The starting design is a 64-residue minibinder with two helices and a final strand, which lies along an exposed strand of its target, a Tudor domain-containing protein from Onchocercidae.

Target sequence: MAGTPPRRHFKSLFANYSASPGLSAALKIPGIFRHYDASHRQFTCTLMDDERLYDALQMQMNEIYSNENECNVALRVKRMGIYAAHVNDSWKRVRVDQIDYDTNQCSIETVDDGQLLKLSRYELFVLHPKLLTNQYKRTFGVRFVLPRKCGSIFSIIN

Starting design: MTKEEKMKKYLEEHSDRIDEINEKIDSGEATAEDIKELSKIFSEAMGEEYADNGNKIVIWIFFN

Structure prediction before any mutation:
């Protein structure tokens, strides 16, 4: 024994998890950790099976938008619209969650890694159609919500 | 010893660290590294060797 008895309240928590019949039904999800959002108690991963597609998308995003002729500011920014934006030295697909028309600031999410931030609407560019067709018709960020007092059980939110 | 009993024993042996991480999650102080460590602890409890470094992670979901 490591010499100390388990703490009473934490032992009860582990007993509940350990007693779950879900061991034989446990789901194992391998992934690549992308972003942790502490305020919403969630993190975003790319599923391991999607790693190649994520990497290919990121290469194509950066290649396309290195050409200034492709950097066309979106004329009409719409809530829930998907655009291109330069985020942390990389070009990302972003979705607009809210638009503040008084300040021209947009609340956005990078849909492939789950980062939440604010950008001016003039930092949102038309997304090249090939970055949203064929193998890229979907987003690659998978969101997981951390349950309260239960970091050992993860809920799937898509 | 059953697989379930081994898992319970492993989790009990790491209960202080798990509780610490859960408290950091609840207070908003947890980091990405804390989340990855939690993944490692549960992978080891399930009898799987956690060999990854960097951003690779395993998420465990248990169903009723």
């Amino acid at each position: 024994m490591a010499g100390t008895p388990p703490r009473r309240h934490f032992k009860s928590l582990f007993a509940n998890y350990s007693a779950s019949p879900g061991l034989s039904a446990a789901l194992k999800i391998p992934g690549i950790f992308r972003h942790y959002d502490a305020s919403h108690r969630q993190f975003t991963c790319t599923l391991m099976d999607d790693e190649r597609l994520y990497d290919a998308l990121q290469m194509q995003m950066n290649e396309i938008y290195s050409n200034e002729n492709e950097c066309n500011v979106a004329l009409r920014v719409k809530r829930m619209g998907i655009y291109a934006a330069h985020v942390n030295d990389s070009w990302k697909r972003v979705r607009v969650d809210q638009i503040d028309y008084d300040t021209n600031q947009c609340s956005i999410e990078t849909v492939d890694d789950g980062q939440l931030l604010k950008l001016s609407r003039y930092e949102l560019f038309v997304l090249h159609p090939k970055l949203l067709t064929n193998q890229y018709k979907r987003t690659f960020g998978v969101r997981f919500v951390l349950p309260r007092k239960c970091g050992s059980i993860f809920s799937i939110i898509n | 010893m059953t697989k379930e009993e081994k898992m319970k024993k492993y989790l009990e042996e790491h209960s202080d660290r798990i509780d610490e991480i859960n408290e950091k999650i609840d207070s908003g102080e947890a980091t990405a590294e804390d989340i990855k460590e939690l993944s490692k602890i549960f992978s080891e409890a399930m009898g799987e060797e956690y060999a990854d470094n960097g951003n690779k992670i395993v998420i465990w979901i248990f169903f009723n």

All structures here are computed rather than measured, so every effect on binding is a prediction.

The binder's Ile57, Ile59 and Ile61 form backbone hydrogen bonds with the target's Gly31, Ile29 and Leu27, while their side chains settle on a hydrophobic face. On the second helix, binder Ile35 meets target Phe33, Tyr36 and Phe43. Salt bridges join binder Asp26 to target Arg41 and binder Glu48 to target Lys28. Throughout, swapped residues belong to the binder, and the partners they contact belong to the target.

The first candidate is M7E+N22E+W60H. Met7 rests on target Leu23, Asn22 hydrogen-bonds to the Gly151 backbone, and Trp60 lies against Lys28. Applied to the starting design, these swaps are predicted to disfavor binding. The binder shifts, with Glu7 bonding to the Leu23 backbone and His60 staying on Lys28, but Glu22 only grazes Lys149. The lost Gly151 bond and the smaller ring at 60 may both contribute.

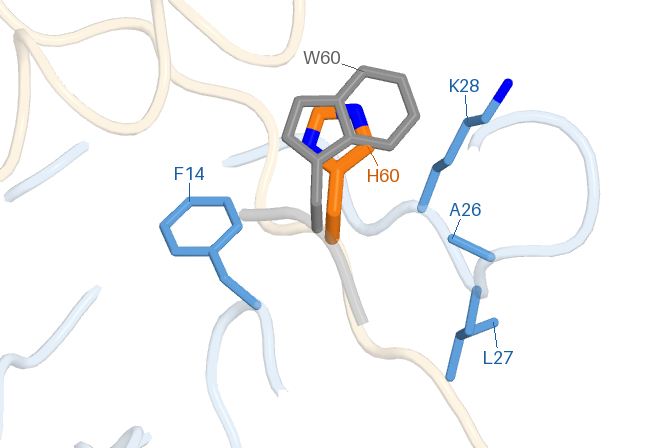
W60H beside target Ala26, Leu27 and Lys28, with the old side chain gray, the new one orange and target residues blue. Throughout, dashed lines are the polar contacts of just the one model drawn; only those that persist from model to model count as bonds in the text.

In I35T+V58M+F63D, the swaps replace Ile35 in the target's aromatic cluster, Val58 on Lys28, and Phe63 on Ala25 and Leu27. If they are introduced, binding is expected to weaken greatly. No reliable placement emerges for the binder. Putting polar groups at two hydrophobic contacts is a plausible cause.

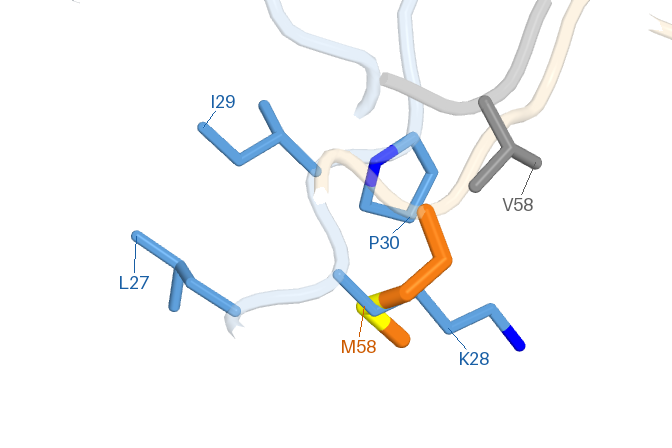
V58M, overlaid on the earlier pose, near target Lys28, Ile29 and Pro30.

K36S+E48I+F63K changes Lys36, which leans on target Phe33, along with Glu48, the partner of Lys28, and Phe63 on Ala25 and Leu27. Carrying these swaps, the modeled complex appears far less stable than the running best. Its geometry is uncertain, but isoleucine cannot form a salt bridge, and lysine probably suits the nonpolar site at 63 poorly.

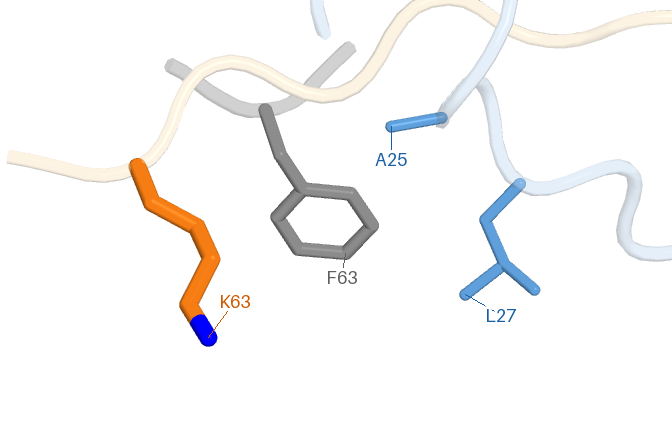
F63K, overlaid on the earlier pose, near target Ala25 and Leu27.

L38Y+I61L alters Leu38, which has no persistent contact, and Ile61, which sits on target Leu27 and Ile29. Relative to the running best, predicted binding deteriorates. Tyr38 brushes Phe14, while Leu61 keeps the old contacts and adds Phe154. The contacts do not explain the decline.

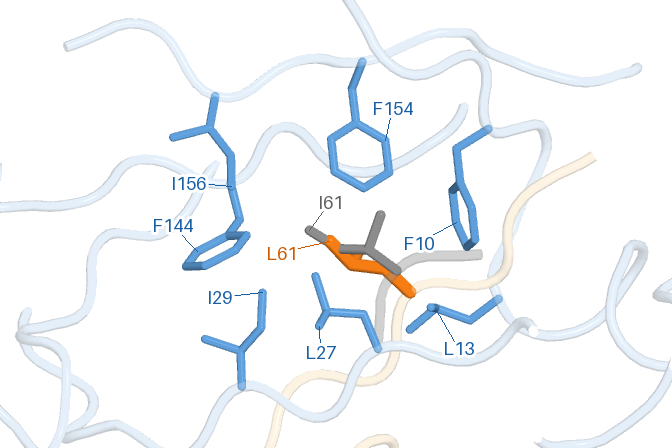
I61L among target Leu27, Ile29, Phe144 and Phe154.

E4K+K36N+F62P replaces Glu4 on target Leu23, Lys36 on Phe33, and Phe62 on Ala26. Applied to the running best, the set strongly disfavors predicted binding. The binder has no well-defined position. Proline is the natural suspect, since it lacks a backbone NH and tends to distort strands, though it is not tested alone.

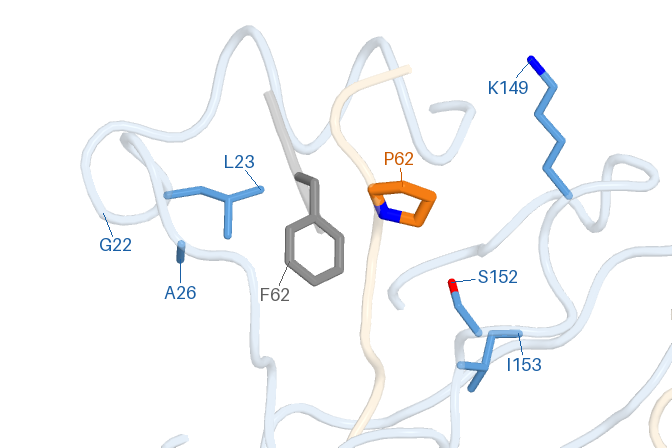
F62P with target Gly22, Leu23 and Ala26.

E48T+F62W+F63W takes Glu48 from target Lys28 and enlarges the phenylalanines lying over Ala25, Ala26 and Leu27. With these swaps introduced, binding is predicted to weaken sharply. No dependable arrangement is found. The missing salt bridge, crowding by the larger rings, or both could be responsible.

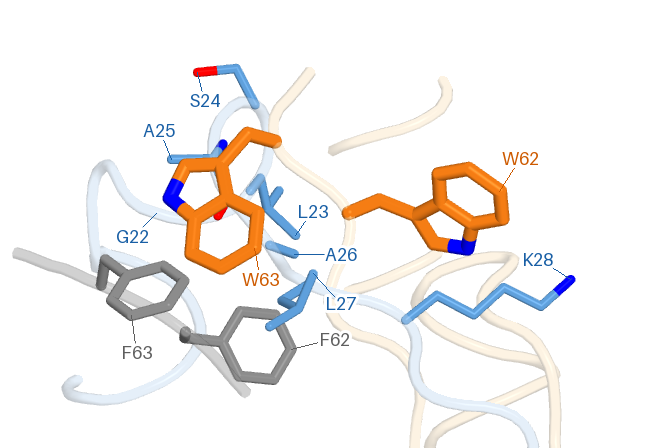
F62W and F63W, overlaid on the earlier pose, along target Gly22 through Lys28.

G28I+A32D+V58I involves Gly28, which skims target Ala38, Ala32 on Phe33, and Val58 on Lys28. Carrying these swaps, the modeled complex appears more stable, and the candidate becomes the running best. In a shifted pose, binder Ile28 packs against Ala38, Asp32 keeps Phe33 and hydrogen-bonds to the Tyr36 backbone, and Ile58 stays on target Lys28. Added packing and a new polar anchor probably help, although no single swap can take the credit.

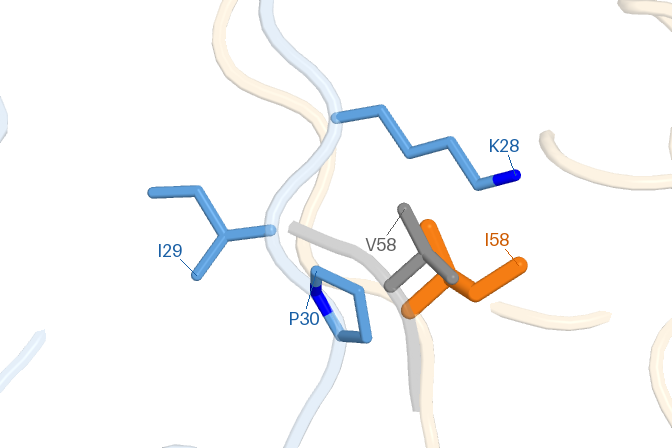
V58I beside target Lys28, Ile29 and Pro30.

On this new background comes D32E+I57D+F63L. Asp32 engages target Phe33 and Tyr36, Ile57 pairs with Gly31 and covers Ile32 and Phe33, and Phe63 touches Leu27. Relative to the running best, computed binding deteriorates. The pose moves, Glu32 keeps the Tyr36 bond, and Leu63 extends its packing to Phe10, Ile29 and Phe144. Asp57, however, loses its packing and bonds to the Phe33 backbone in place of binder Asn55. A charge at this hydrophobic position may outweigh the gains.

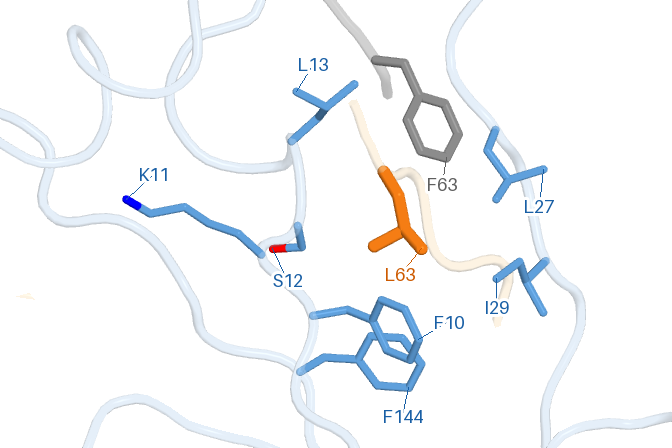
F63L among target Phe10, Leu27, Ile29 and Phe144, with the old binder overlaid on the new pose.

K8N+L38M changes Lys8, at the fringe of target Asn158, and Leu38, now against Cys150. Applied to the running best, the pair is predicted to be binding-neutral and is not kept. The binder shifts, placing Met38 on Leu13 and Phe14, while Asn8 makes only glancing contacts. One patch of packing seems to be traded for another of similar worth.

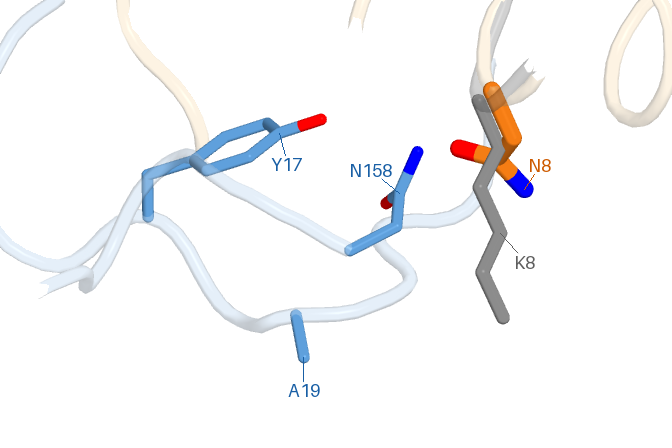
K8N near target Tyr17, Ala19 and Asn158, with the old binder overlaid on the new pose.

In T31F+N55M+W60Q, the outgoing Thr31 grazes target Tyr36, Asn55 pairs with the Phe33 backbone, and Trp60 covers Ala26 and Lys28. If these swaps are introduced, binding is expected to weaken greatly. The binder cannot be placed with confidence. Losing the broad indole surface may matter, as may adding hydrophobic side chains to two loops.

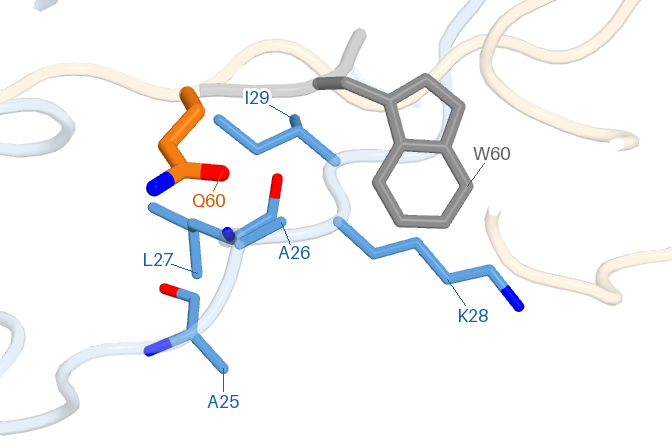
W60Q, overlaid on the earlier pose, along target Ala25 through Ile29.

A30L+M46E alters two lightly engaged residues, Ala30 near target Tyr36 and Ala38, and Met46 near Ala26. Carrying the pair, the modeled complex appears much less stable than the running best. No trustworthy pose results, and such faint original contacts do not explain the loss. The binder's own fold might be disturbed.

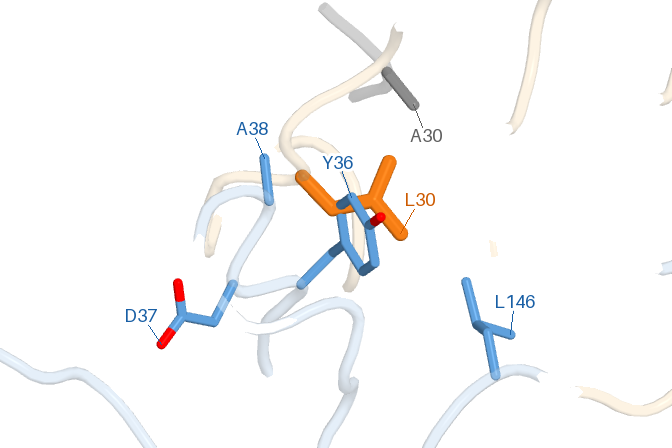
A30L, overlaid on the earlier pose, near target Tyr36, Ala38 and Leu146.

K8Y+L38M returns to Lys8, near target Asn158, and Leu38, on Cys150. Relative to the running best, predicted binding deteriorates severely, and the binder's position is unresolved. Since K8N+L38M is neutral, the difference points to tyrosine at 8, at least alongside Met38. Its bulk may be hard to accommodate.

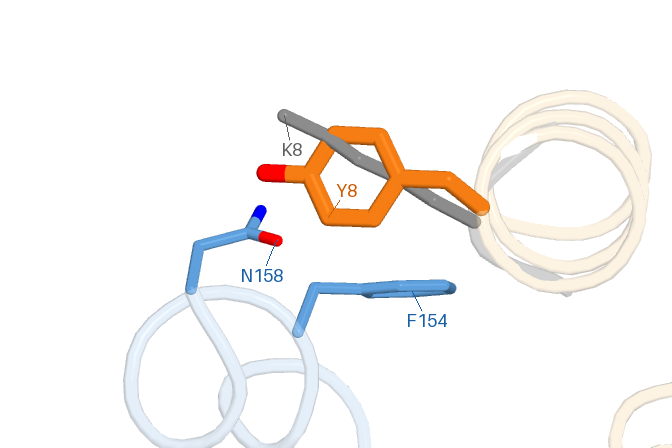
K8Y, overlaid on the earlier pose, near target Phe154 and Asn158.

I25E+K36F+Y50H replaces Ile25 on target Leu146, Lys36 on Phe33, and Tyr50, which brushes Pro30 and Met48. Applied to the running best, these swaps strongly disfavor computed binding. Glu25 hydrogen-bonds to Tyr36 and forms a salt bridge with Arg41, but binder Asp26 loses its own bridge to that arginine. Phe36 stays on Phe33, His50 has no lasting contact, and binder Ile35 leaves Phe43. The new charge seems merely to displace an existing pairing while sacrificing hydrophobic packing.

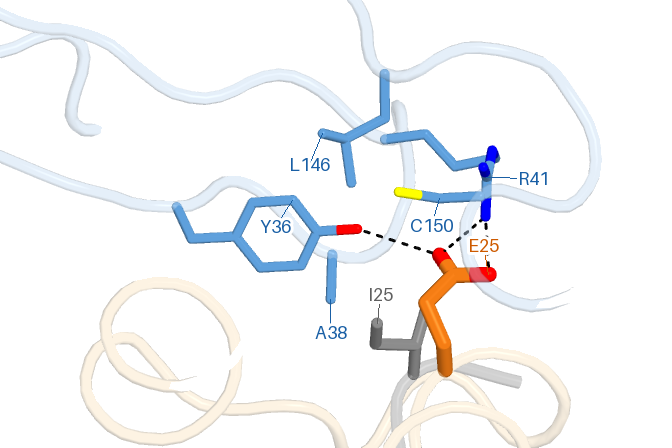
I25E among target Tyr36, Arg41 and Leu146.

N22M+D32W+I57W changes Asn22, bonded to the backbone of target Cys150, Asp32, bonded to that of Tyr36, and Ile57, over Gly31 through Phe33. With these swaps introduced, binding is predicted to weaken substantially. Met22 moves to Pro147 and Ser152, and the hydrogen bonds from 22 and 32 disappear. Both tryptophans reach Phe33 and Phe43, which binder Ile35 loses, and the Asp26 salt bridge breaks as the pose shifts. The large rings probably crowd an already filled site.

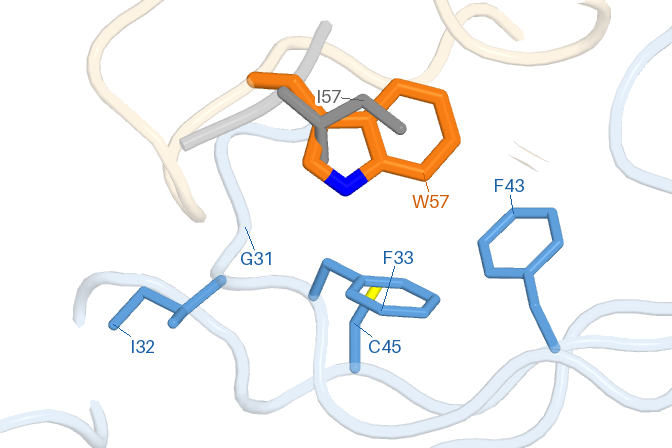
I57W beside target Gly31, Phe33 and Phe43.

M7V+Y50V shortens Met7, which by now has no regular target contact, and Tyr50, which only skims Pro30 and Met48. Carrying both swaps, the modeled complex appears more stable, and this candidate becomes the running best. Neither valine contacts the target consistently, so the contacts offer no explanation. An effect within the binder is possible.

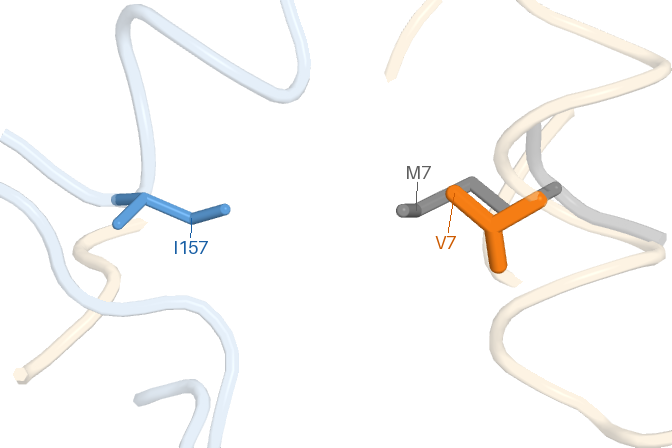
M7V with target Ile157.

Built on that design, N22T+I58V+F62L alters Asn22, which touches target Lys149 and bonds to the Cys150 backbone, Ile58 on Lys28, and Phe62 on Pro21 and Ala26. Relative to the running best, predicted binding deteriorates sharply. Thr22 lies against Cys150 and Gly151 without the hydrogen bond, Val58 retains Lys28, and Leu62 keeps only Ala26. The lost bond and reduced nonpolar coverage may add up.

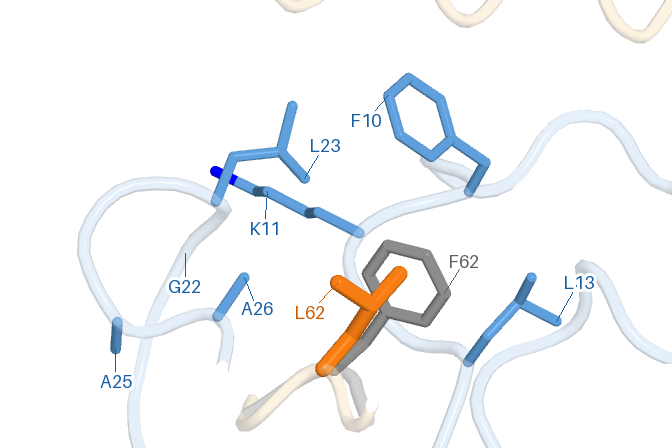
F62L near target Gly22, Leu23, Ala25 and Ala26.

I18Y+I58Y+I61G replaces Ile18 on target Gly151, Ile58 on Lys28, and Ile61 amid Phe14, Leu27, Ile29 and Phe144. Applied to the running best, the set is predicted to disfavor binding. Tyr18 bonds to the Gly151 backbone and Tyr58 adds Pro30, but Gly61 retains only its backbone bond to Leu27. Emptying that hydrophobic site likely costs more than the tyrosines return.

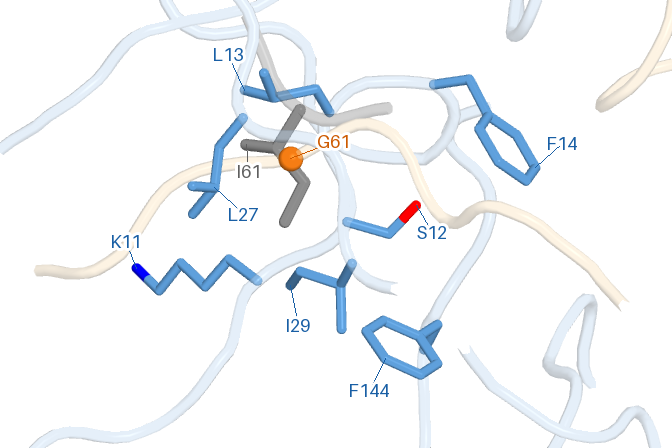
I61G among target Phe14, Leu27, Ile29 and Phe144.

The best design overall carries G28I+A32D+V58I and M7V+Y50V. It is predicted to bind better than the start, with a confidently modeled interface.

Final design: MTKEEKVKKYLEEHSDRIDEINEKIDSIEATDEDIKELSKIFSEAMGEEVADNGNKIIIWIFFN

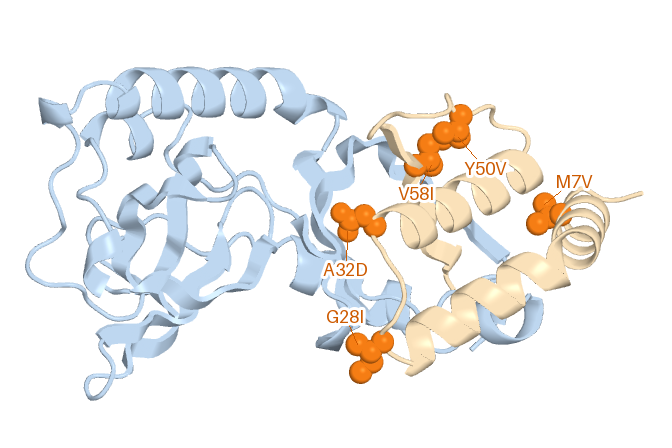
The whole final complex, with the target pale blue, the binder pale orange and side chains that differ from the start as orange spheres.

The predictions favor a binder strand that pairs with the target's backbone from Ala25 to Phe33 and covers the adjoining hydrophobic face. Isoleucines at binder 57, 59 and 61 suit both jobs, since their branched side chains favor strands and supply nonpolar surface. Binder Ile58 and Trp60 lie against target Lys28 while Glu48 pairs with its charge, and Phe62 and Phe63 cover target Pro21 and Ala25 through Leu27.

Away from the strand, the predictions favor aliphatic side chains at binder 25, 28 and 35, facing target Leu146, Ala38 and the aromatic cluster respectively. Short polar side chains supply the anchors: binder Asn22 to the Cys150 backbone, Asp32 to the Tyr36 backbone, and Asp26 to Arg41. Valines at binder 7 and 50 are favored as a pair, for reasons that remain unclear.

Because the swaps come in groups, most cautions are inferences. The predictions argue against charges at binder 25, 57 or 63, proline or glycine in the strand, tryptophans crowding target Phe33 and Phe43, and tyrosine at binder 8. Every candidate replacing binder Asn22, Glu48 or Trp60 also fares worse. In these models, new contacts seldom make up for displacing established ones.